The target is an MPN domain-containing protein from unclassified Nitrospirota, possibly a single domain of it.

Target sequence: MFFFSRKSQIIIPDYLYDQMMDHARDEYPNECYGVLVGNPMNKIVFEVNRIYNLENDRTVDRYSFNPQELKLIQHTAKIQSLDILGFYHSHPDRGDKPSGYDREAAYPGYSYIIISINKEKKISAKSWSFSSEKEPFKEDEITVRKQKT

Starting nanobody, numbered sequentially along the chain: QVQLVESGGGLVQAGGSLRLSCAVSGRTLSTTDVGWFRQAPGKEREFVATILSILDLTLYADSVKGRFTISRDTAKNMVFLQMNSLKIEDTALYYCAVARGGFGGRYGRPSSYAYWGQGTQVTVSS

Predicted complex (target, then binder):
């Protein structure tokens, strides 16, 4: 009896989870994007940052974010002994499963939270990750924790 | 403008090692993603490895994981590919390439790269 293979997880305080959901509502029917920063050892999210997709020109990659902004977010996180844990984006009027494009644009080892929102304001979210180039996305566990007052 | 010059290719026996170099000019590596690709005769250009300027991320094709190591020297503006435990199947023309701008590109696709070197030949013999 050796290792139990753990399902990957990401732990999000409820007020940060709500901030992501609010971002998706604020941008509906457009896609919204963001970065999750937290403790890489225990996967607890400490901060979410809204980011802007530069994909105004549809002749480039769909997730063309400002690399200077991402570099600043990562640098600031590392000063606090934190790191980027993953990313989120919304699927207006689509499901919470990744597209083929989402898989091709993703990096291994990060959590990708996909937020589904529709015109009736029904909202759901799932987290996805993979560990190697040949693997498909696999669903992770999202744990939403109530923050103490 | 942006130029890439590969070097270090050659003939090597199976099981041997080789180190490729890519000199980059016209861009600083602190803000530039660089990939290595290879092309064997009659085949399409194939992803080998990428080193990203952010996230401190190095990415490898499954066929080379554990054998190849990508690295960079930002002061010399050079990227390296250390190739160990070489196999006959590693025989190819090896290219380095600079990614198009923006984060979130598909690193395993040649179309995600804007500038390419001329390539350096690696031939692995039995």
């Amino acid at each position: 009896m050796f290792f139990f293979s753990r399902k990957s997880q990401i732990i999000i305080p409820d007020y940060l989870y709500d901030q992501m959901m609010d971002h998706a509502r604020d941008e509906y029917p457009n896609e919204c994007y963001g970065v999750l920063v937290g403790n890489p050892m225990n996967k607890i999210v400490f901060e979410v940052n809204r980011i802007y997709n530069l994909e105004n020109d549809r002749t480039v990659d769909r997730y063309s974010f400002n690399p200077q902004e991402l570099k600043l977010i990562q640098h600031t996180a590392k000063i606090q002994s934190l790191d980027i844990l993953g990313f989120y984006h919304s699927h207006p009027d689509r499901g919470d499963k990744p597209s083929g494009y989402d898989r091709e644009a993703a990096y291994p080892g990060y959590s990708y939270i996909i937020i589904s929102i529709n015109k009736e304001k029904k909202i759901s979210a799932k987290s996805w990750s993979f560990s190697s180039e040949k693997e498909p996305f696999k669903e992770d566990e999202i744990t939403v924790r109530k923050q103490k007052t | 403008q942006v130029q890439l010059v590969e070097s270090g290719g050659g003939l090597v026996q199976a099981g041997g090692s080789l180190r490729l170099s890519c000199a980059v000019s016209g861009r600083t590596l602190s803000t530039t993603d660089v990939g290595w690709f290879r092309q064997a005769p009659g085949k399409e250009r194939e992803f080998v490895a990428t080193i990203l300027s952010i996230l401190d991320l190095t990415l490898y094709a499954d066929s080379v994981k554990g054998r190849f190591t990508i690295s960079r020297d930002t002061a010399k503006n050079m990227v390296f590919l250390q190739m160990n435990s070489l196999k006959i199947e590693d025989t190819a023309l090896y290219y380095c390439a600079v990614a198009r701008g923006g984060f979130g590109g598909r690193y395993g696709r040649p179309s995600s790269y804007a500038y390419w070197g001329q390539g350096t030949q690696v031939t692995v013999s039995s």

All structures and binding effects here are predictions from computer-modelled interfaces, not measurements.

## Design 1: Y107N

What does Y107N do to binding? It is predicted to weaken it. In the starting design, the binder's Tyr107 in CDR3 packs against the target's Tyr107 and Glu133. With asparagine, no reliable binding pose emerges, perhaps because a small amide cannot replace the ring's broad surface. The tyrosine stays.

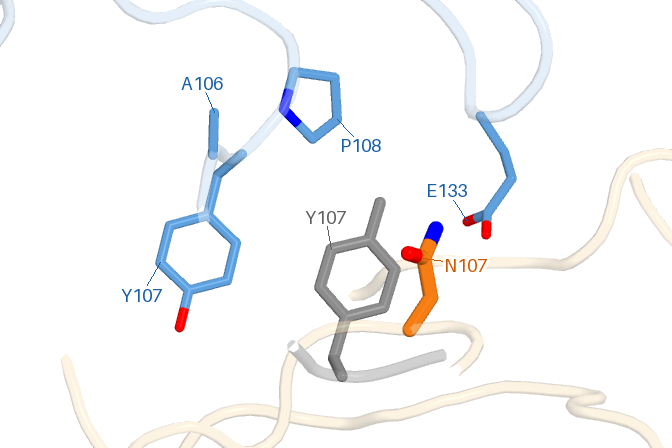
Y107N overlaid on the earlier pose near the target's Tyr107 and Glu133, with the old side chain gray, the new one orange and target residues blue. Only one of the repeated predictions is pictured each time, with dashes for its possible hydrogen bonds; the text goes by what most predictions agree on, which may be fewer bonds.

## Design 2: S30F

Is binding worse or better with S30F? Neither, as predicted binding is about the same. Ser30 in CDR1 hydrogen-bonds to the target's Lys71 through its backbone, and phenylalanine keeps that bond, which needs no particular side chain. The binder's Leu57 also gains packing on the target's Tyr110, without evident benefit. The starting design remains the best so far.

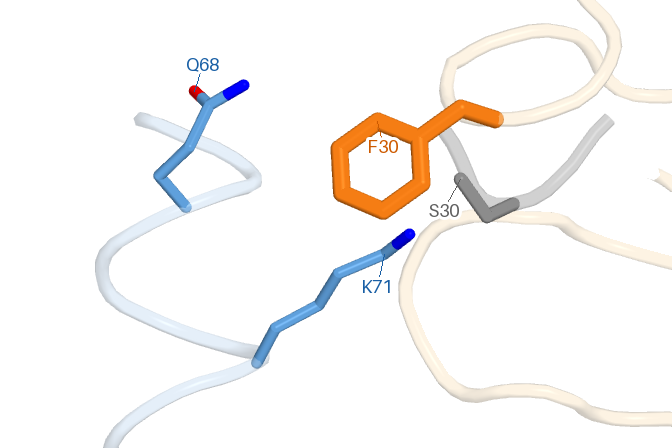
S30F beside the target's Gln68 and Lys71.

## Design 3: R109S

Is it true that the R109S variant and the best design so far bind about equally? Yes, in the prediction. Arg109 in CDR3 forms a salt bridge with the target's Glu104, whereas serine makes no lasting contact. The bridge seems dispensable, possibly because the binder's Arg106 also pairs with Glu104. With nothing gained, Arg109 stays.

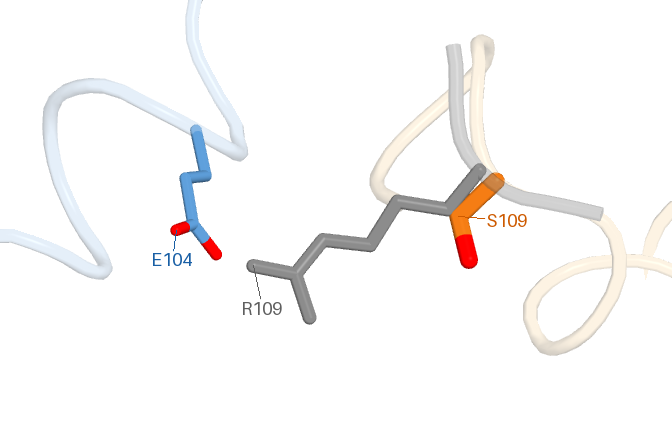
R109S beside the target's Glu104.

## Design 4: I54M, L55R, D56Y

Suppose we introduce I54M, L55R and D56Y in CDR2: what happens? Predicted binding decreases. Originally, Ile54 packs on the target's Leu70, and Asp56 forms a salt bridge with its Lys78. Leu55 rests against the target's Tyr107 and Tyr110 and makes a backbone hydrogen bond to Gln74.

The variant has no dependable pose and is dropped. Adding charge at a hydrophobic contact or removing the salt bridge could each hurt, but their effects cannot be separated.

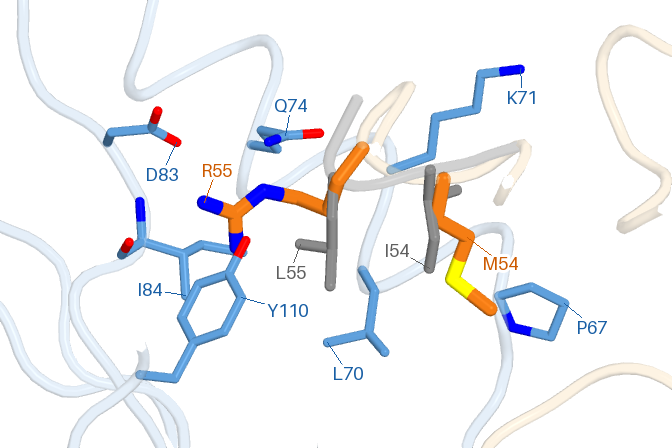
L55R and I54M overlaid on the earlier pose near the target's Leu70, Gln74 and Tyr110.

## Design 5: T31K, S53R, S112D

What do T31K, S53R and S112D do to binding? Together they weaken it in the model. Thr31 in CDR1 and Ser53 in CDR2 both graze the target's Lys71, and Ser112 in CDR3 lies at the edge of its Asp61. Each substitution puts a like charge near one of those residues, so repulsion may explain why no convincing pose forms. None is kept.

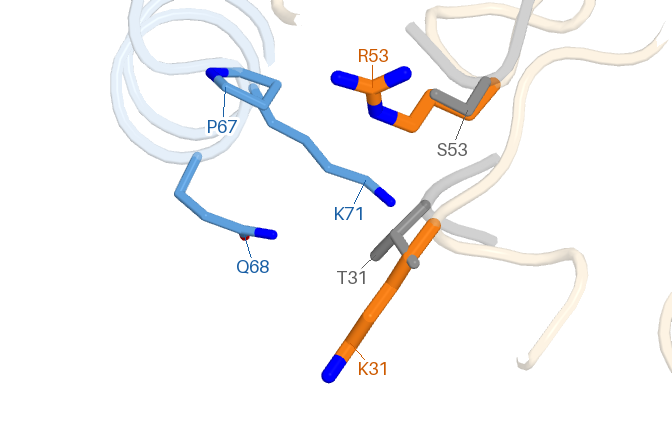
T31K and S53R overlaid on the earlier pose near the target's Gln68 and Lys71.

## Design 6: I54Y

Is binding worse or better with I54Y alone? It is predicted to be worse. Isoleucine gives CDR2 a hydrophobic contact with the target's Leu70, while the tyrosine variant finds no reliable pose. There may be too little room against this helix for an aromatic ring. The starting design still leads.

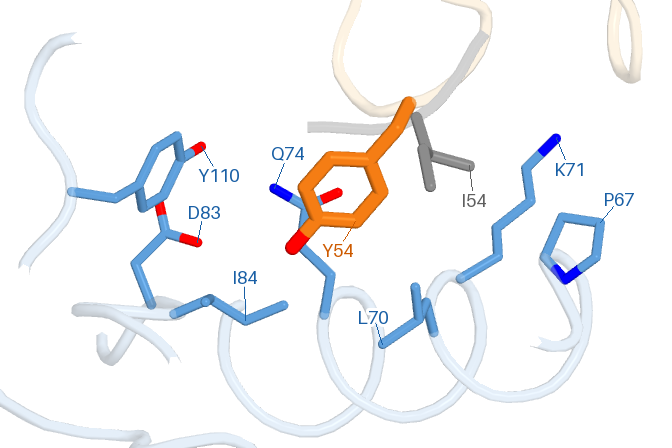
I54Y overlaid on the earlier pose near the target's Pro67, Leu70 and Lys71.

## Design 7: S30R, L52W, G108A

Would a variant with S30R, L52W and G108A bind about as well as the best design so far? No, it is expected to bind worse. Before the change, Ser30 bonds to the target's Lys71, Leu52 in CDR2 packs on its Tyr107, and Gly108 in CDR3 brushes its Glu133. Afterwards the pose is uncertain. Tryptophan could crowd the tyrosine, or arginine could repel the lysine, but no single cause is established. All three are discarded.

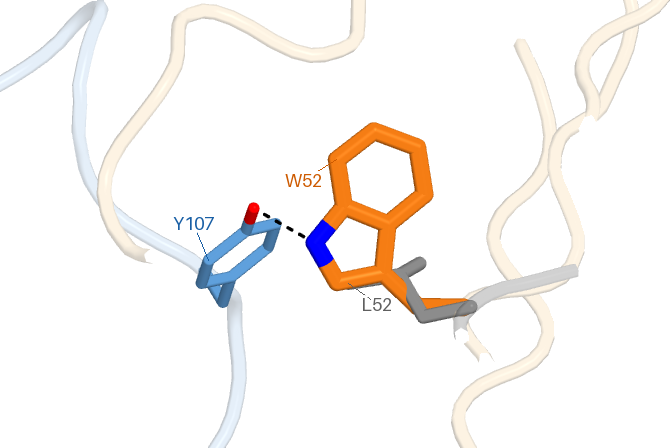
L52W beside the target's Tyr107.

## Design 8: I54A, G105Y, S111I

If we introduce I54A, G105Y and S111I, what happens? Predicted binding increases greatly. Ala54 retains isoleucine's contact with the target's Leu70 and adds Pro67. In CDR3, Gly105 only skimmed the target's Ala105 and Tyr107, whereas the new tyrosine packs on its Asp61. Ile111 packs on the target's Val60, where serine had no stable contact.

Elsewhere, the binder's Gly104 gains a backbone hydrogen bond to the target's Tyr101. Framework Asp62 gains packing on the target's Glu133 and a bond to its Lys134 backbone, while the binder's Arg106 loses its bridge to Glu104. A closer CDR2 fit and more CDR3 surface may both help, though no substitution can take the credit alone. This becomes the best design so far.

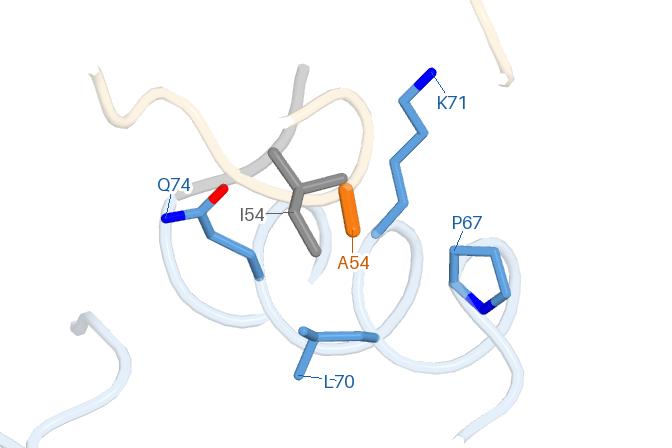
I54A beside the target's Pro67, Leu70, Lys71 and Gln74.

## Design 9: S30E, S53K, L59F

What do S30E, S53K and L59F do to binding? They are predicted to weaken it sharply. Ser30 and Ser53 sit by the target's Lys71, and Leu59 in CDR2 packs on its Tyr107 and Pro108. The variant lacks a trustworthy pose and is set aside. Lysine beside lysine, or a rigid ring in leucine's place, might outweigh any attraction from glutamate, but the cause is unresolved.

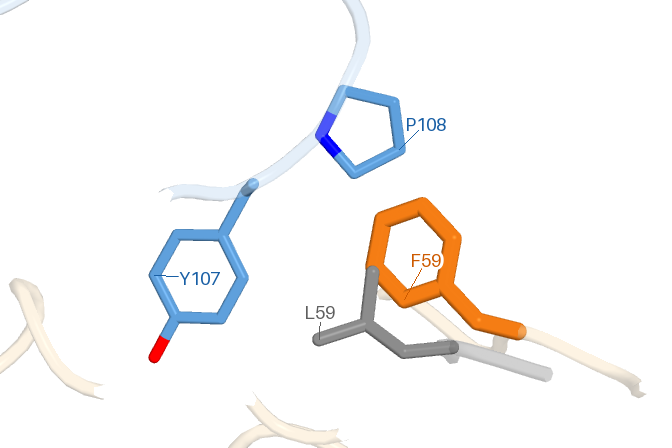
L59F beside the target's Tyr107 and Pro108.

## Design 10: F103Y

Is binding worse or better with F103Y? Worse, according to the model. Phe103 in CDR3 nestles among the target's Phe65, Leu70, Phe87 and Tyr107, and makes a backbone-to-backbone hydrogen bond with Phe65. Tyrosine gives up all of this and lies against the target's Asp61 instead, while the binder's Ile111 loses Val60. The hydrophobic pocket probably cannot accommodate a hydroxyl, so phenylalanine stays.

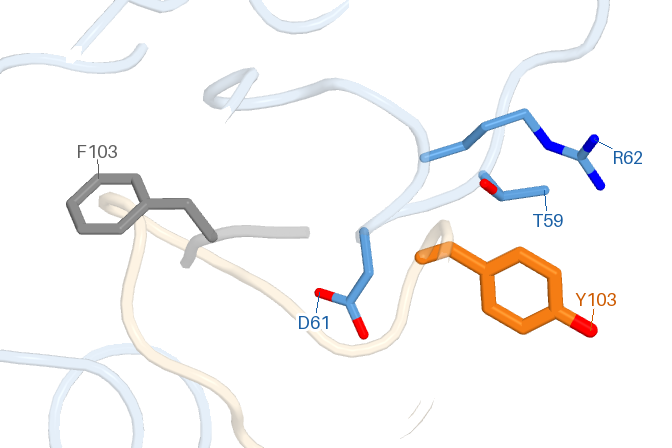
F103Y near the target's Thr59, Asp61 and Arg62, with the old binder overlaid on the new pose.

## Design 11: L52M

Does the L52M variant bind about as well as the best design so far? No, its predicted binding is far worse. Leu52 packs on the target's Tyr107, but with methionine no credible pose appears. Both are hydrophobic, which suggests that leucine's compact, branched shape matters. It is retained.

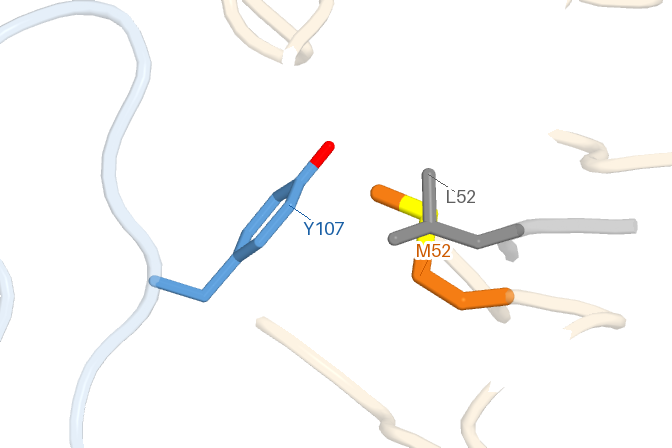
L52M beside the target's Tyr107.

## Design 12: G108R

Suppose G108R goes in: what happens to binding? It rises greatly in the prediction. Gly108 has no persistent target contact, whereas arginine packs on the target's Glu133 and forms a salt bridge with it. That pairing apparently outweighs both the nearby positive charge of the target's Arg103 and the lost bond from the binder's Asp62 to the Lys134 backbone. This is now the best design so far.

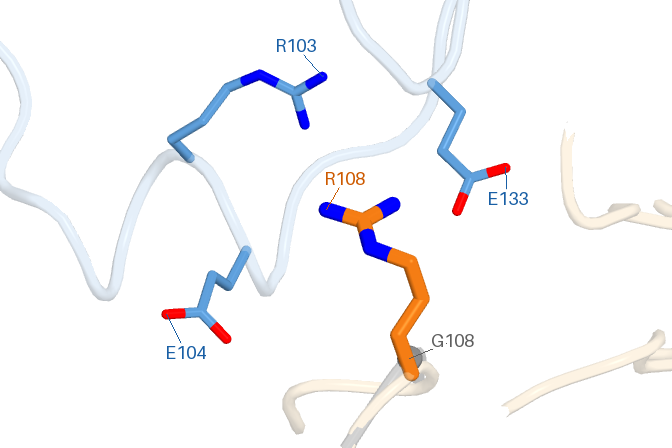
G108R beside the target's Arg103, Glu104 and Glu133.

## Design 13: R108S

What does R108S do to binding? It is predicted to weaken it greatly. Short, uncharged serine only grazes the target's Glu133, forfeiting the packing and salt bridge. The binder's Asp62 regains its bond to the target's Lys134 backbone, but its Thr31 loses packing on Gln68. Reach and positive charge both seem useful at position 108, and arginine stays.

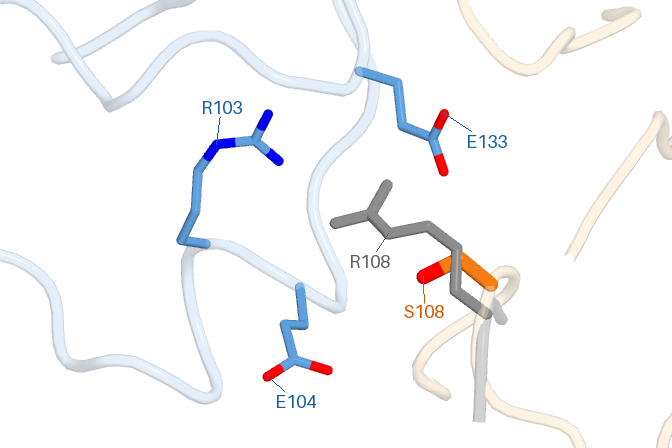
R108S beside the target's Arg103, Glu104 and Glu133.

## Design 14: S53T, G101Y, R106A

Is binding worse or better with S53T, G101Y and R106A? It is predicted to be far worse. Position 53 still only brushes the target's Lys71, and the new tyrosine in CDR3 firms up glycine's faint contact with the target's Ser64. Ala106 keeps arginine's packing on the target's Tyr101 and Glu104, but loses hydrogen bonds to Val60 and Asp61 and a salt bridge with Asp61.

The binder's Tyr105 and Ser112 also lose Asp61, and its Asp56 loses Lys78, although Ala54 and Leu55 gain packing on Leu70. The broken network around Asp61 is a plausible cause, but R106A is not tested alone. The variant is dropped.

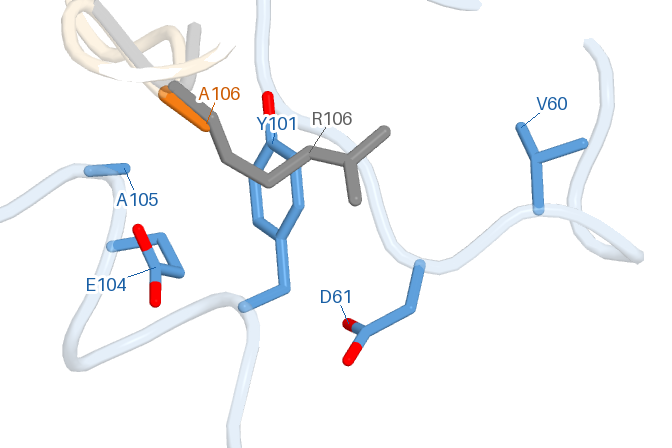
R106A beside the target's Val60, Asp61, Tyr101 and Glu104.

## Design 15: L55F, Y105F, R108G

Would L55F, Y105F and R108G leave binding about unchanged? No, predicted binding falls steeply. Leu55 had packed on the target's Tyr107 and Tyr110, the binder's Tyr105 on Asp61, and Arg108 had paired with Glu133. The variant yields no reliable pose and is not kept. Reverting to Gly108 undoes an earlier gain and probably contributes, while the effects of the two phenylalanines remain unknown.

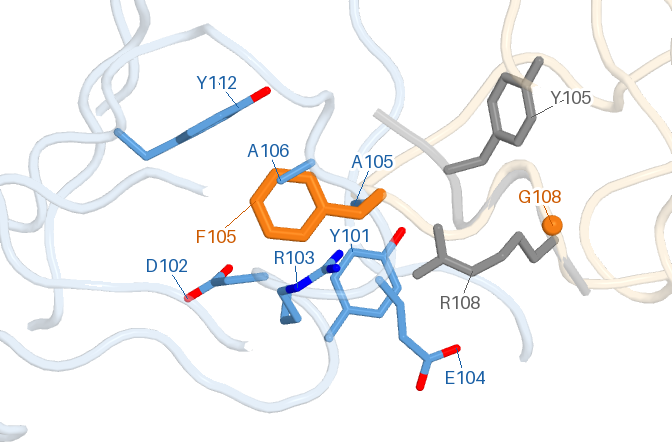
Y105F and R108G overlaid on the earlier pose near the target's Tyr101, Arg103 and Glu104.

## What the predictions favor

The best overall is design 12, which carries I54A, G105Y, G108R and S111I. It has a confidently modelled interface and is predicted to bind far better than the start.

Its sequence is: QVQLVESGGGLVQAGGSLRLSCAVSGRTLSTTDVGWFRQAPGKEREFVATILSALDLTLYADSVKGRFTISRDTAKNMVFLQMNSLKIEDTALYYCAVARGGFGYRYRRPISYAYWGQGTQVTVSS

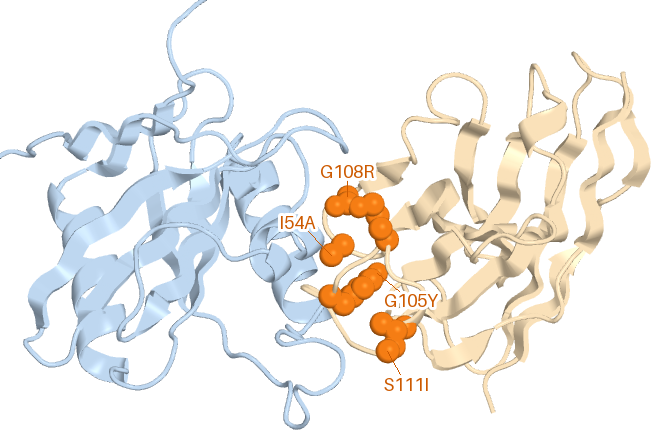
The whole final complex, with the target pale blue, the binder pale orange and side chains that differ from the start as orange spheres.

The predictions favor a hydrophobic center, with the binder's Phe103 in the pocket lined by the target's Phe65, Leu70, Phe87 and Tyr107. That target tyrosine is also covered by the binder's leucines 52, 55, 57 and 59 and its own Tyr107.

Around this center, they favor a long, positive side chain at binder position 108 to reach the target's Glu133. The binder's Arg106 and Asp56 pair with the target's Asp61 and Lys78, though neither is tested alone. A small residue at binder position 54, tyrosine at 105 and isoleucine at 111 are favored as a set, while positions 30 and 109 each tolerate a very different side chain.

The changes to avoid in the binder are a hydroxyl on the ring at 103, methionine at 52, tyrosine at 54, asparagine at 107 and a short residue at 108. More tentatively, the predictions also disfavor new positive charges beside the target's Lys71.